# Changes to a nanobody designed against Daphnia replication protein A 14 kDa subunit

The target was the 14 kDa subunit of Daphnia replication protein A, or a domain of it, and the binder was a nanobody (VHH). All structures were computed, and every outcome reflects a prediction about the interface, not a measurement.

Target sequence: MQYPVKSSIRVIGTMLLAREYDNKDVCIMGYPQEVASNGRQFLLKTTDQKNIQVVLSQPIGEHLDGMVQVRGKFDGQRIQAESYNLLLPELTGDFDDNTYNEAVKFLSK

Starting design: DVQLVESGGGLVQPGGSLRLSCAASESIAGIKSVAWYRQGPGEQRELVAVIFPGGLTLYADSVKGRFTISRDNAKNMVYLLMSNLRPEDTAVYYCNRISSGPWGQGTQVTVSS

Numbering is sequential along each chain and follows no antibody scheme. In the starting model, the binder's CDR2 made most of the contacts. F52 lay against target F95, T99 and Y100, and P53 against target D94. L56 met target M29, F95 and Y100, while L58 met target R10, Y100 and L107. Framework residue L47 rested on the target's helical A103, F106 and L107, and I98 of CDR3 on target T99 and A103.

## Design 1: L to V at position 58

The predicted call for L to V at position 58 was worse than the start. Valine kept target R10 and L107 but lost Y100, suggesting that it was too short to span this surface. The change was dropped.

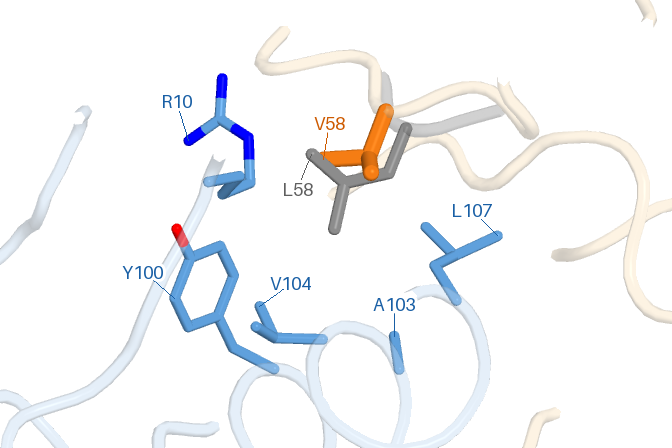
L to V at position 58 near target R10, Y100 and L107, with the old side chain gray, the new one orange and target residues blue. Only one of the repeated predictions is pictured each time, with dashes for its possible hydrogen bonds; the text counts only contacts that most of the models share.

## Design 2: L to W at position 56

The variant with L to W at position 56 behaved in the model much like the start. Tryptophan kept target M29, F95 and Y100 and added L87. The large ring fitted but brought no clear benefit, so leucine stayed.

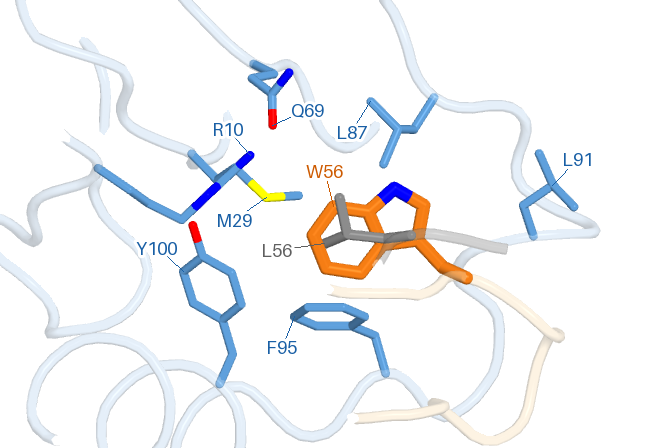
L to W at position 56, with target M29, L87, F95 and Y100.

## Design 3: K to I at position 32 and F to Y at position 52

According to the prediction, K to I at position 32 with F to Y at position 52 made the binder far worse at holding the target. K32, in CDR1, had grazed target D94 and D96, and F52 had met F95, T99 and Y100. The variant could not be placed reliably, so contacts could not explain the result. Both changes were dropped.

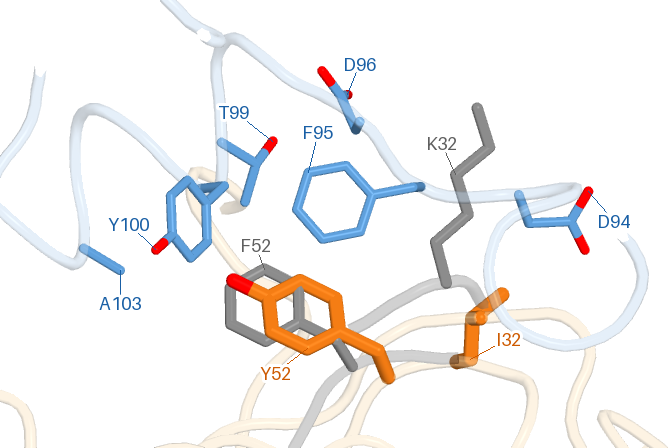
K to I at position 32 and F to Y at position 52, with target D94, F95, D96 and Y100.

## Design 4: K to T at position 32 and F to W at position 52

The variant with K to T at position 32 and F to W at position 52 probably bound about as strongly as the start, by prediction. Threonine settled against target D96. Tryptophan kept F95 and Y100, reached A103 and hydrogen-bonded to T99. The pair was tolerated but not kept.

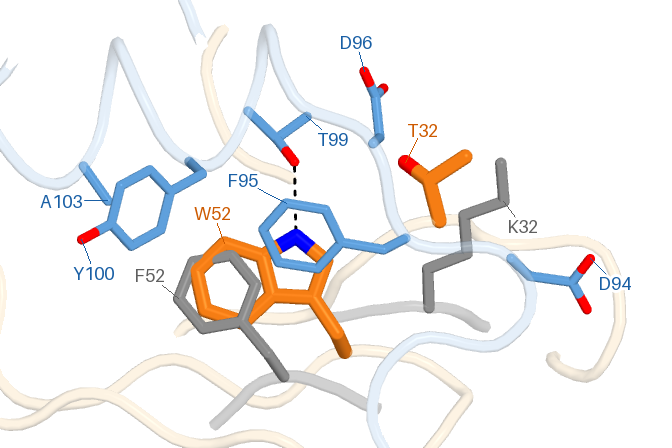
K to T at position 32 and F to W at position 52, with target F95, D96, T99, Y100 and A103.

## Design 5: G to L at position 54 and L to I at position 56

Against the start, G to L at position 54 with L to I at position 56 was predicted to leave a poorer binder. Glycine had only skimmed target L91, whereas leucine lay against L87 and L91, and binder L58 gained target A103. However, I56 kept only M29, losing F95 and Y100. The new contacts apparently did not compensate, and the pair was dropped.

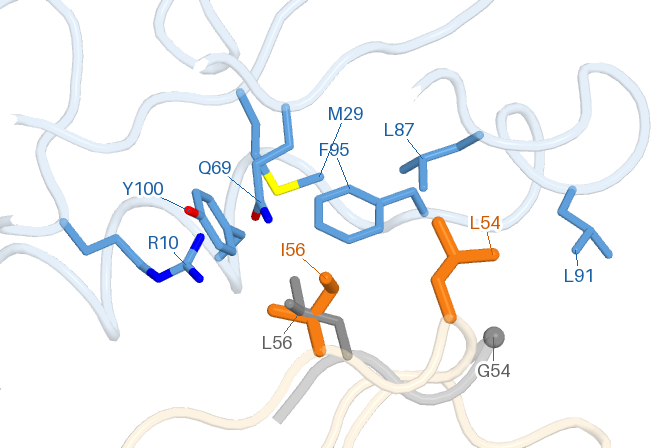
G to L at position 54 and L to I at position 56, with target M29, L87, L91, F95 and Y100.

## Design 6: S to L at position 33

For S to L at position 33, the predicted call was worse. Leucine pressed against target T99, which serine had only brushed, but binder F52 lost T99, P53 lost D94 and L56 lost F95. This branched CDR1 side chain may have nudged CDR2 away, and it was not kept.

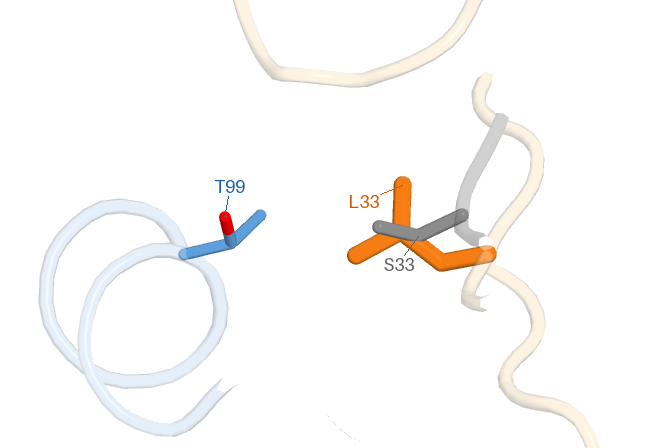
S to L at position 33, with target T99.

## Design 7: L to I at position 56 and L to R at position 58

The variant with L to I at position 56 and L to R at position 58 was modelled as a severely compromised binder. No dependable binding arrangement emerged. Arginine would put a positive charge where leucine had met target R10, Y100 and L107, a plausible source of repulsion. The pair was dropped.

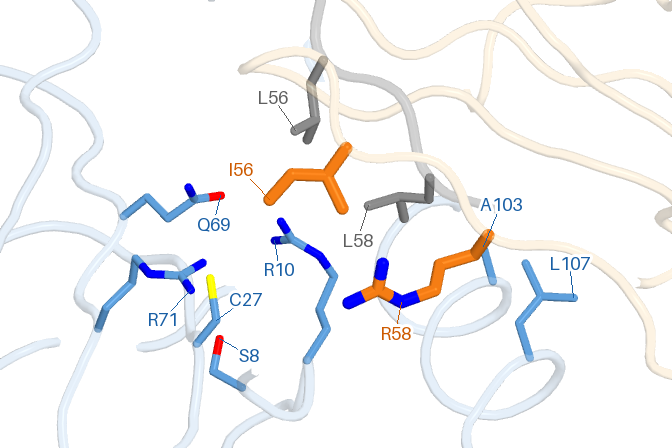
L to I at position 56 and L to R at position 58, with target R10, Q69, R71 and L107.

## Design 8: F to L at position 52

According to the prediction, F to L at position 52 made the binder worse at holding the target. Leucine retained target T99 and Y100 but lost F95, suggesting that a broad ring covered this aromatic patch better. The start remained the best design so far.

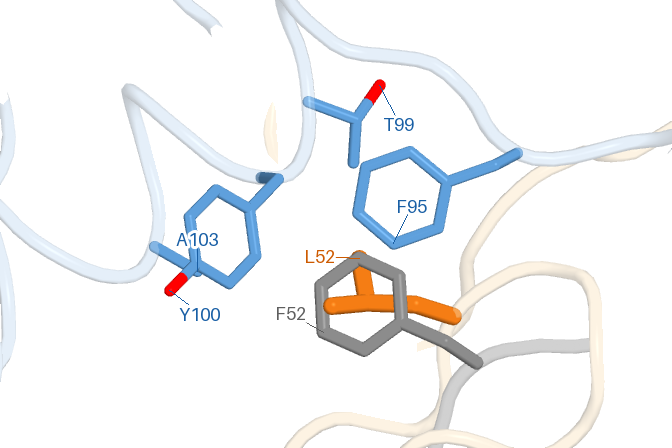
F to L at position 52, with target F95, T99 and Y100.

## Design 9: L to I at position 56

With L to I at position 56 alone, the prediction was that the variant probably bound more strongly. Isoleucine kept target M29 and F95 and exchanged Y100 for L87. Binder F52 and L58 gained target A103, and P53 moved from D94 to F95, so the altered branching seemed to reseat the loop. This became the best design so far, implicating the accompanying changes in designs 5 and 7.

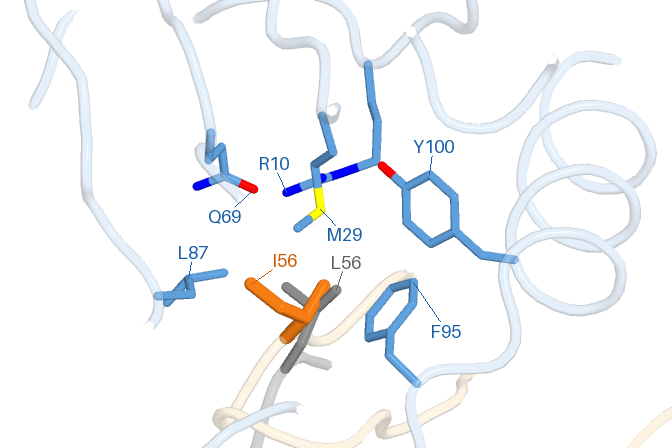
L to I at position 56, with target M29, L87, F95 and Y100.

## Design 10: F to L at position 52 and Y to V at position 59

Against design 9, F to L at position 52 with Y to V at position 59 was predicted to leave a much poorer binder. L52 kept target F95 and Y100 but lost T99 and A103, while binder I56 lost F95 and L58 lost V104. Position 59 remained marginal to target L107. Design 8 suggested that removing the ring at 52 contributed. Neither change was kept.

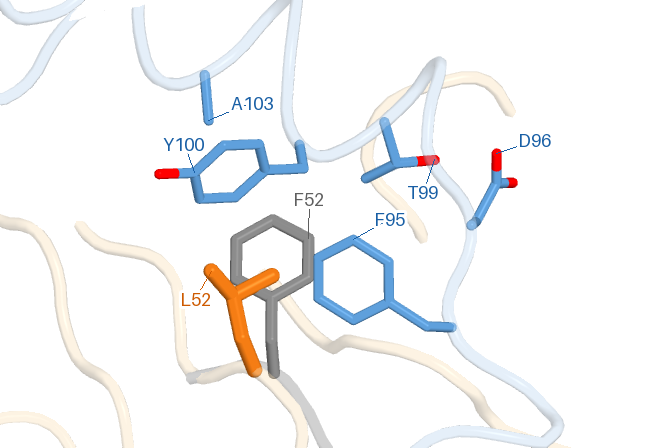
F to L at position 52, with target F95, T99, Y100 and A103.

## Design 11: P to M at position 53 and G to S at position 54

The predicted call for P to M at position 53 with G to S at position 54 was far worse. Methionine met target D94 instead of F95, and serine lacked the backbone-to-backbone hydrogen bond that G54 made with target L91 in design 9. Binder F52, I56 and L58 lost A103, L87 and V104, respectively. The pair may have distorted the loop and was dropped.

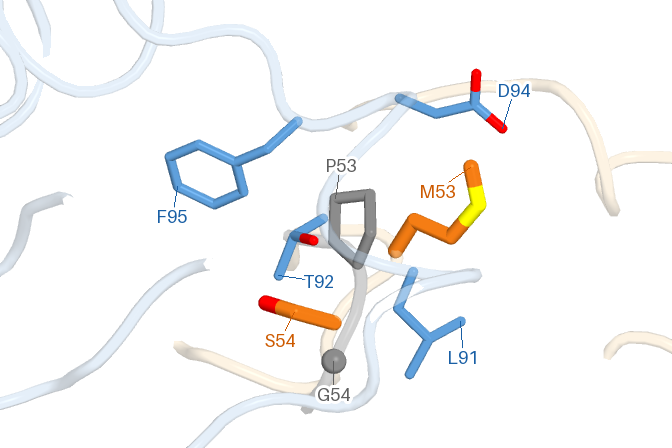
P to M at position 53 and G to S at position 54, with target L91, D94 and F95.

## Design 12: P to T at position 53 and G to D at position 55

The variant with P to T at position 53 and G to D at position 55 behaved in the model as an improved binder. Threonine left target F95 to rest against T92 and hydrogen-bond to its backbone, although binder F52 lost A103. Position 55 made no lasting contact before or after. The new bond may have helped, but the changes were not separated. Both were carried forward.

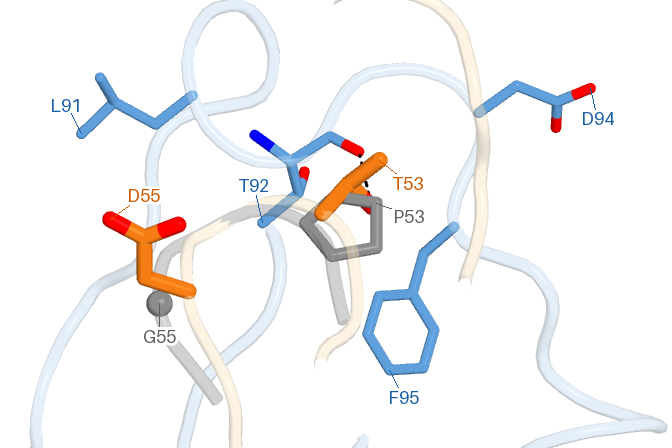
P to T at position 53 and G to D at position 55, with target T92 and F95.

## Design 13: S to N at position 33 and T to A at position 57

According to the prediction, S to N at position 33 with T to A at position 57 made the binder better than design 12 at holding the target. N33 only brushed target D96 and T99, and A57, like threonine, merely grazed R10. Binder F52 regained target A103 and I56 gained Y100, suggesting an indirect effect on the fit. This became the best design so far.

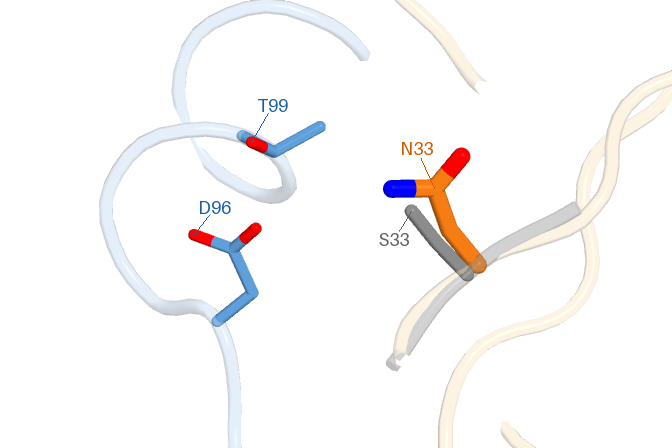
S to N at position 33, with target D96 and T99.

## Design 14: F to W at position 52 and L to M at position 58

The variant with F to W at position 52 and L to M at position 58 probably bound far less strongly, by prediction. Methionine kept all of leucine's partners, but tryptophan lost target T99. Binder G54 lost its bond to L91, and I56 lost M29 and F95. Tryptophan had been tolerated in design 4, so the combination or the altered loop may have been responsible. Both changes were dropped.

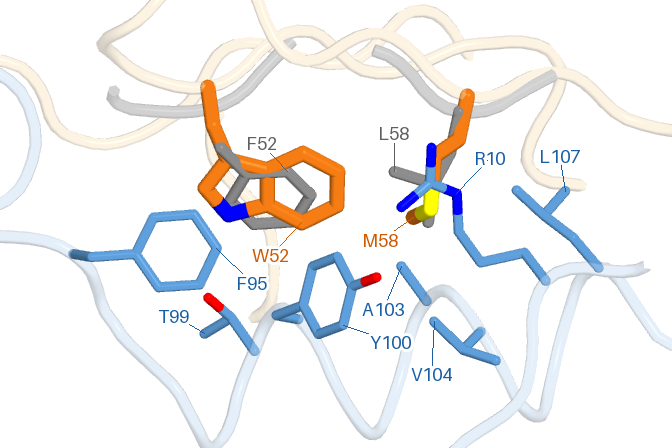
F to W at position 52 and L to M at position 58, with target R10, F95, T99, Y100 and L107.

## Design 15: A to W at position 57

Against design 13, A to W at position 57 was predicted to leave a poorer binder. Both residues only skimmed target R10, so the contacts did not explain the decline. Alanine stayed.

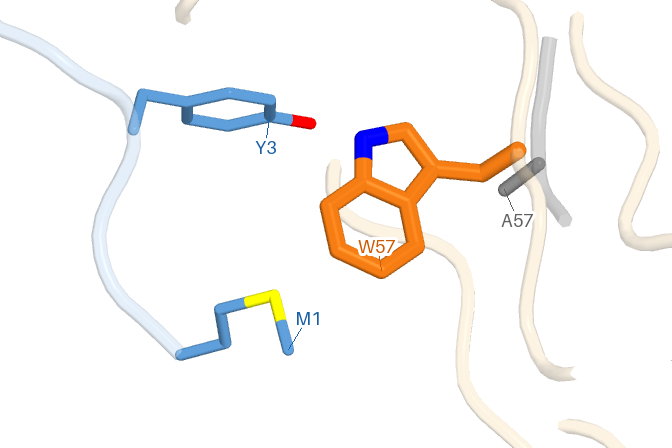
A to W at position 57, with target M1 and Y3.

## Design 16: I to D at position 56 and Y to M at position 59

For I to D at position 56 with Y to M at position 59, the predicted call was far worse. No reliable complex was obtained. Isoleucine had sat among target M29, L87, F95 and Y100, where burying a charge would likely be costly, while Y59 had only grazed L107. The changes were not separated, and neither was kept.

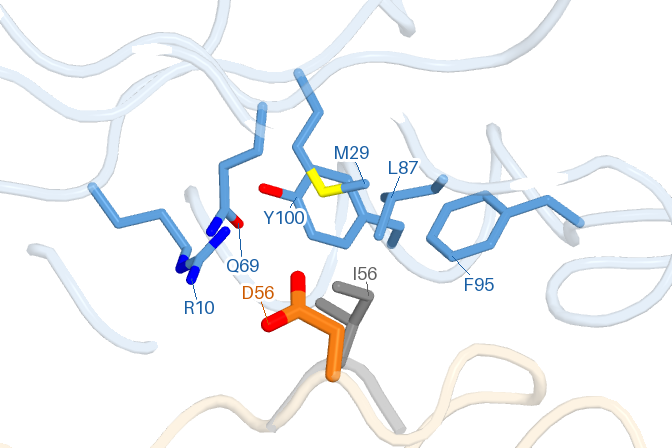
I to D at position 56, laid onto the earlier design's pose, with target M29, L87, F95 and Y100.

## The final design

Design 13 was the best overall, carrying N33, T53, D55, I56 and A57. Its interface was modelled with confidence and predicted to be far better than that of the start.

Final design: DVQLVESGGGLVQPGGSLRLSCAASESIAGIKNVAWYRQGPGEQRELVAVIFTGDIALYADSVKGRFTISRDNAKNMVYLLMSNLRPEDTAVYYCNRISSGPWGQGTQVTVSS

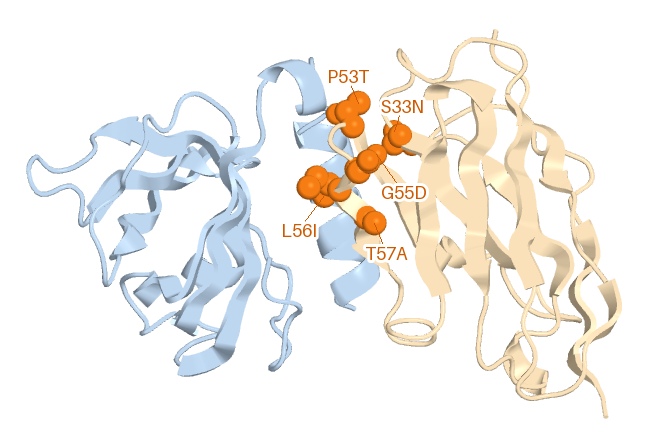
The final complex, with the target pale blue, the binder pale orange and side chains that differ from the start as orange spheres.

## What the predictions favored

The predictions favored a CDR2 with nonpolar side chains at three positions. Phenylalanine at 52 covered target F95, T99, Y100 and A103, isoleucine at 56 met M29, L87, F95 and Y100, and leucine at 58 spanned R10, Y100, A103, V104 and L107. Beside them, binder T53 and G54 hydrogen-bonded to the backbone of target T92 and L91, respectively. Around the edge, binder K32 lay against the acidic D94 and D96, L47 against F106 and L107, and I98 against T99.

The predictions disfavored leucine at 33 or 52, valine at 58 and tryptophan at 57. Designs that replaced G54 or put a charge at 56 or 58 also fared worse, though each carried a second change. An added contact was no guarantee of improvement, and the favored designs kept positions 52, 56 and 58 seated together.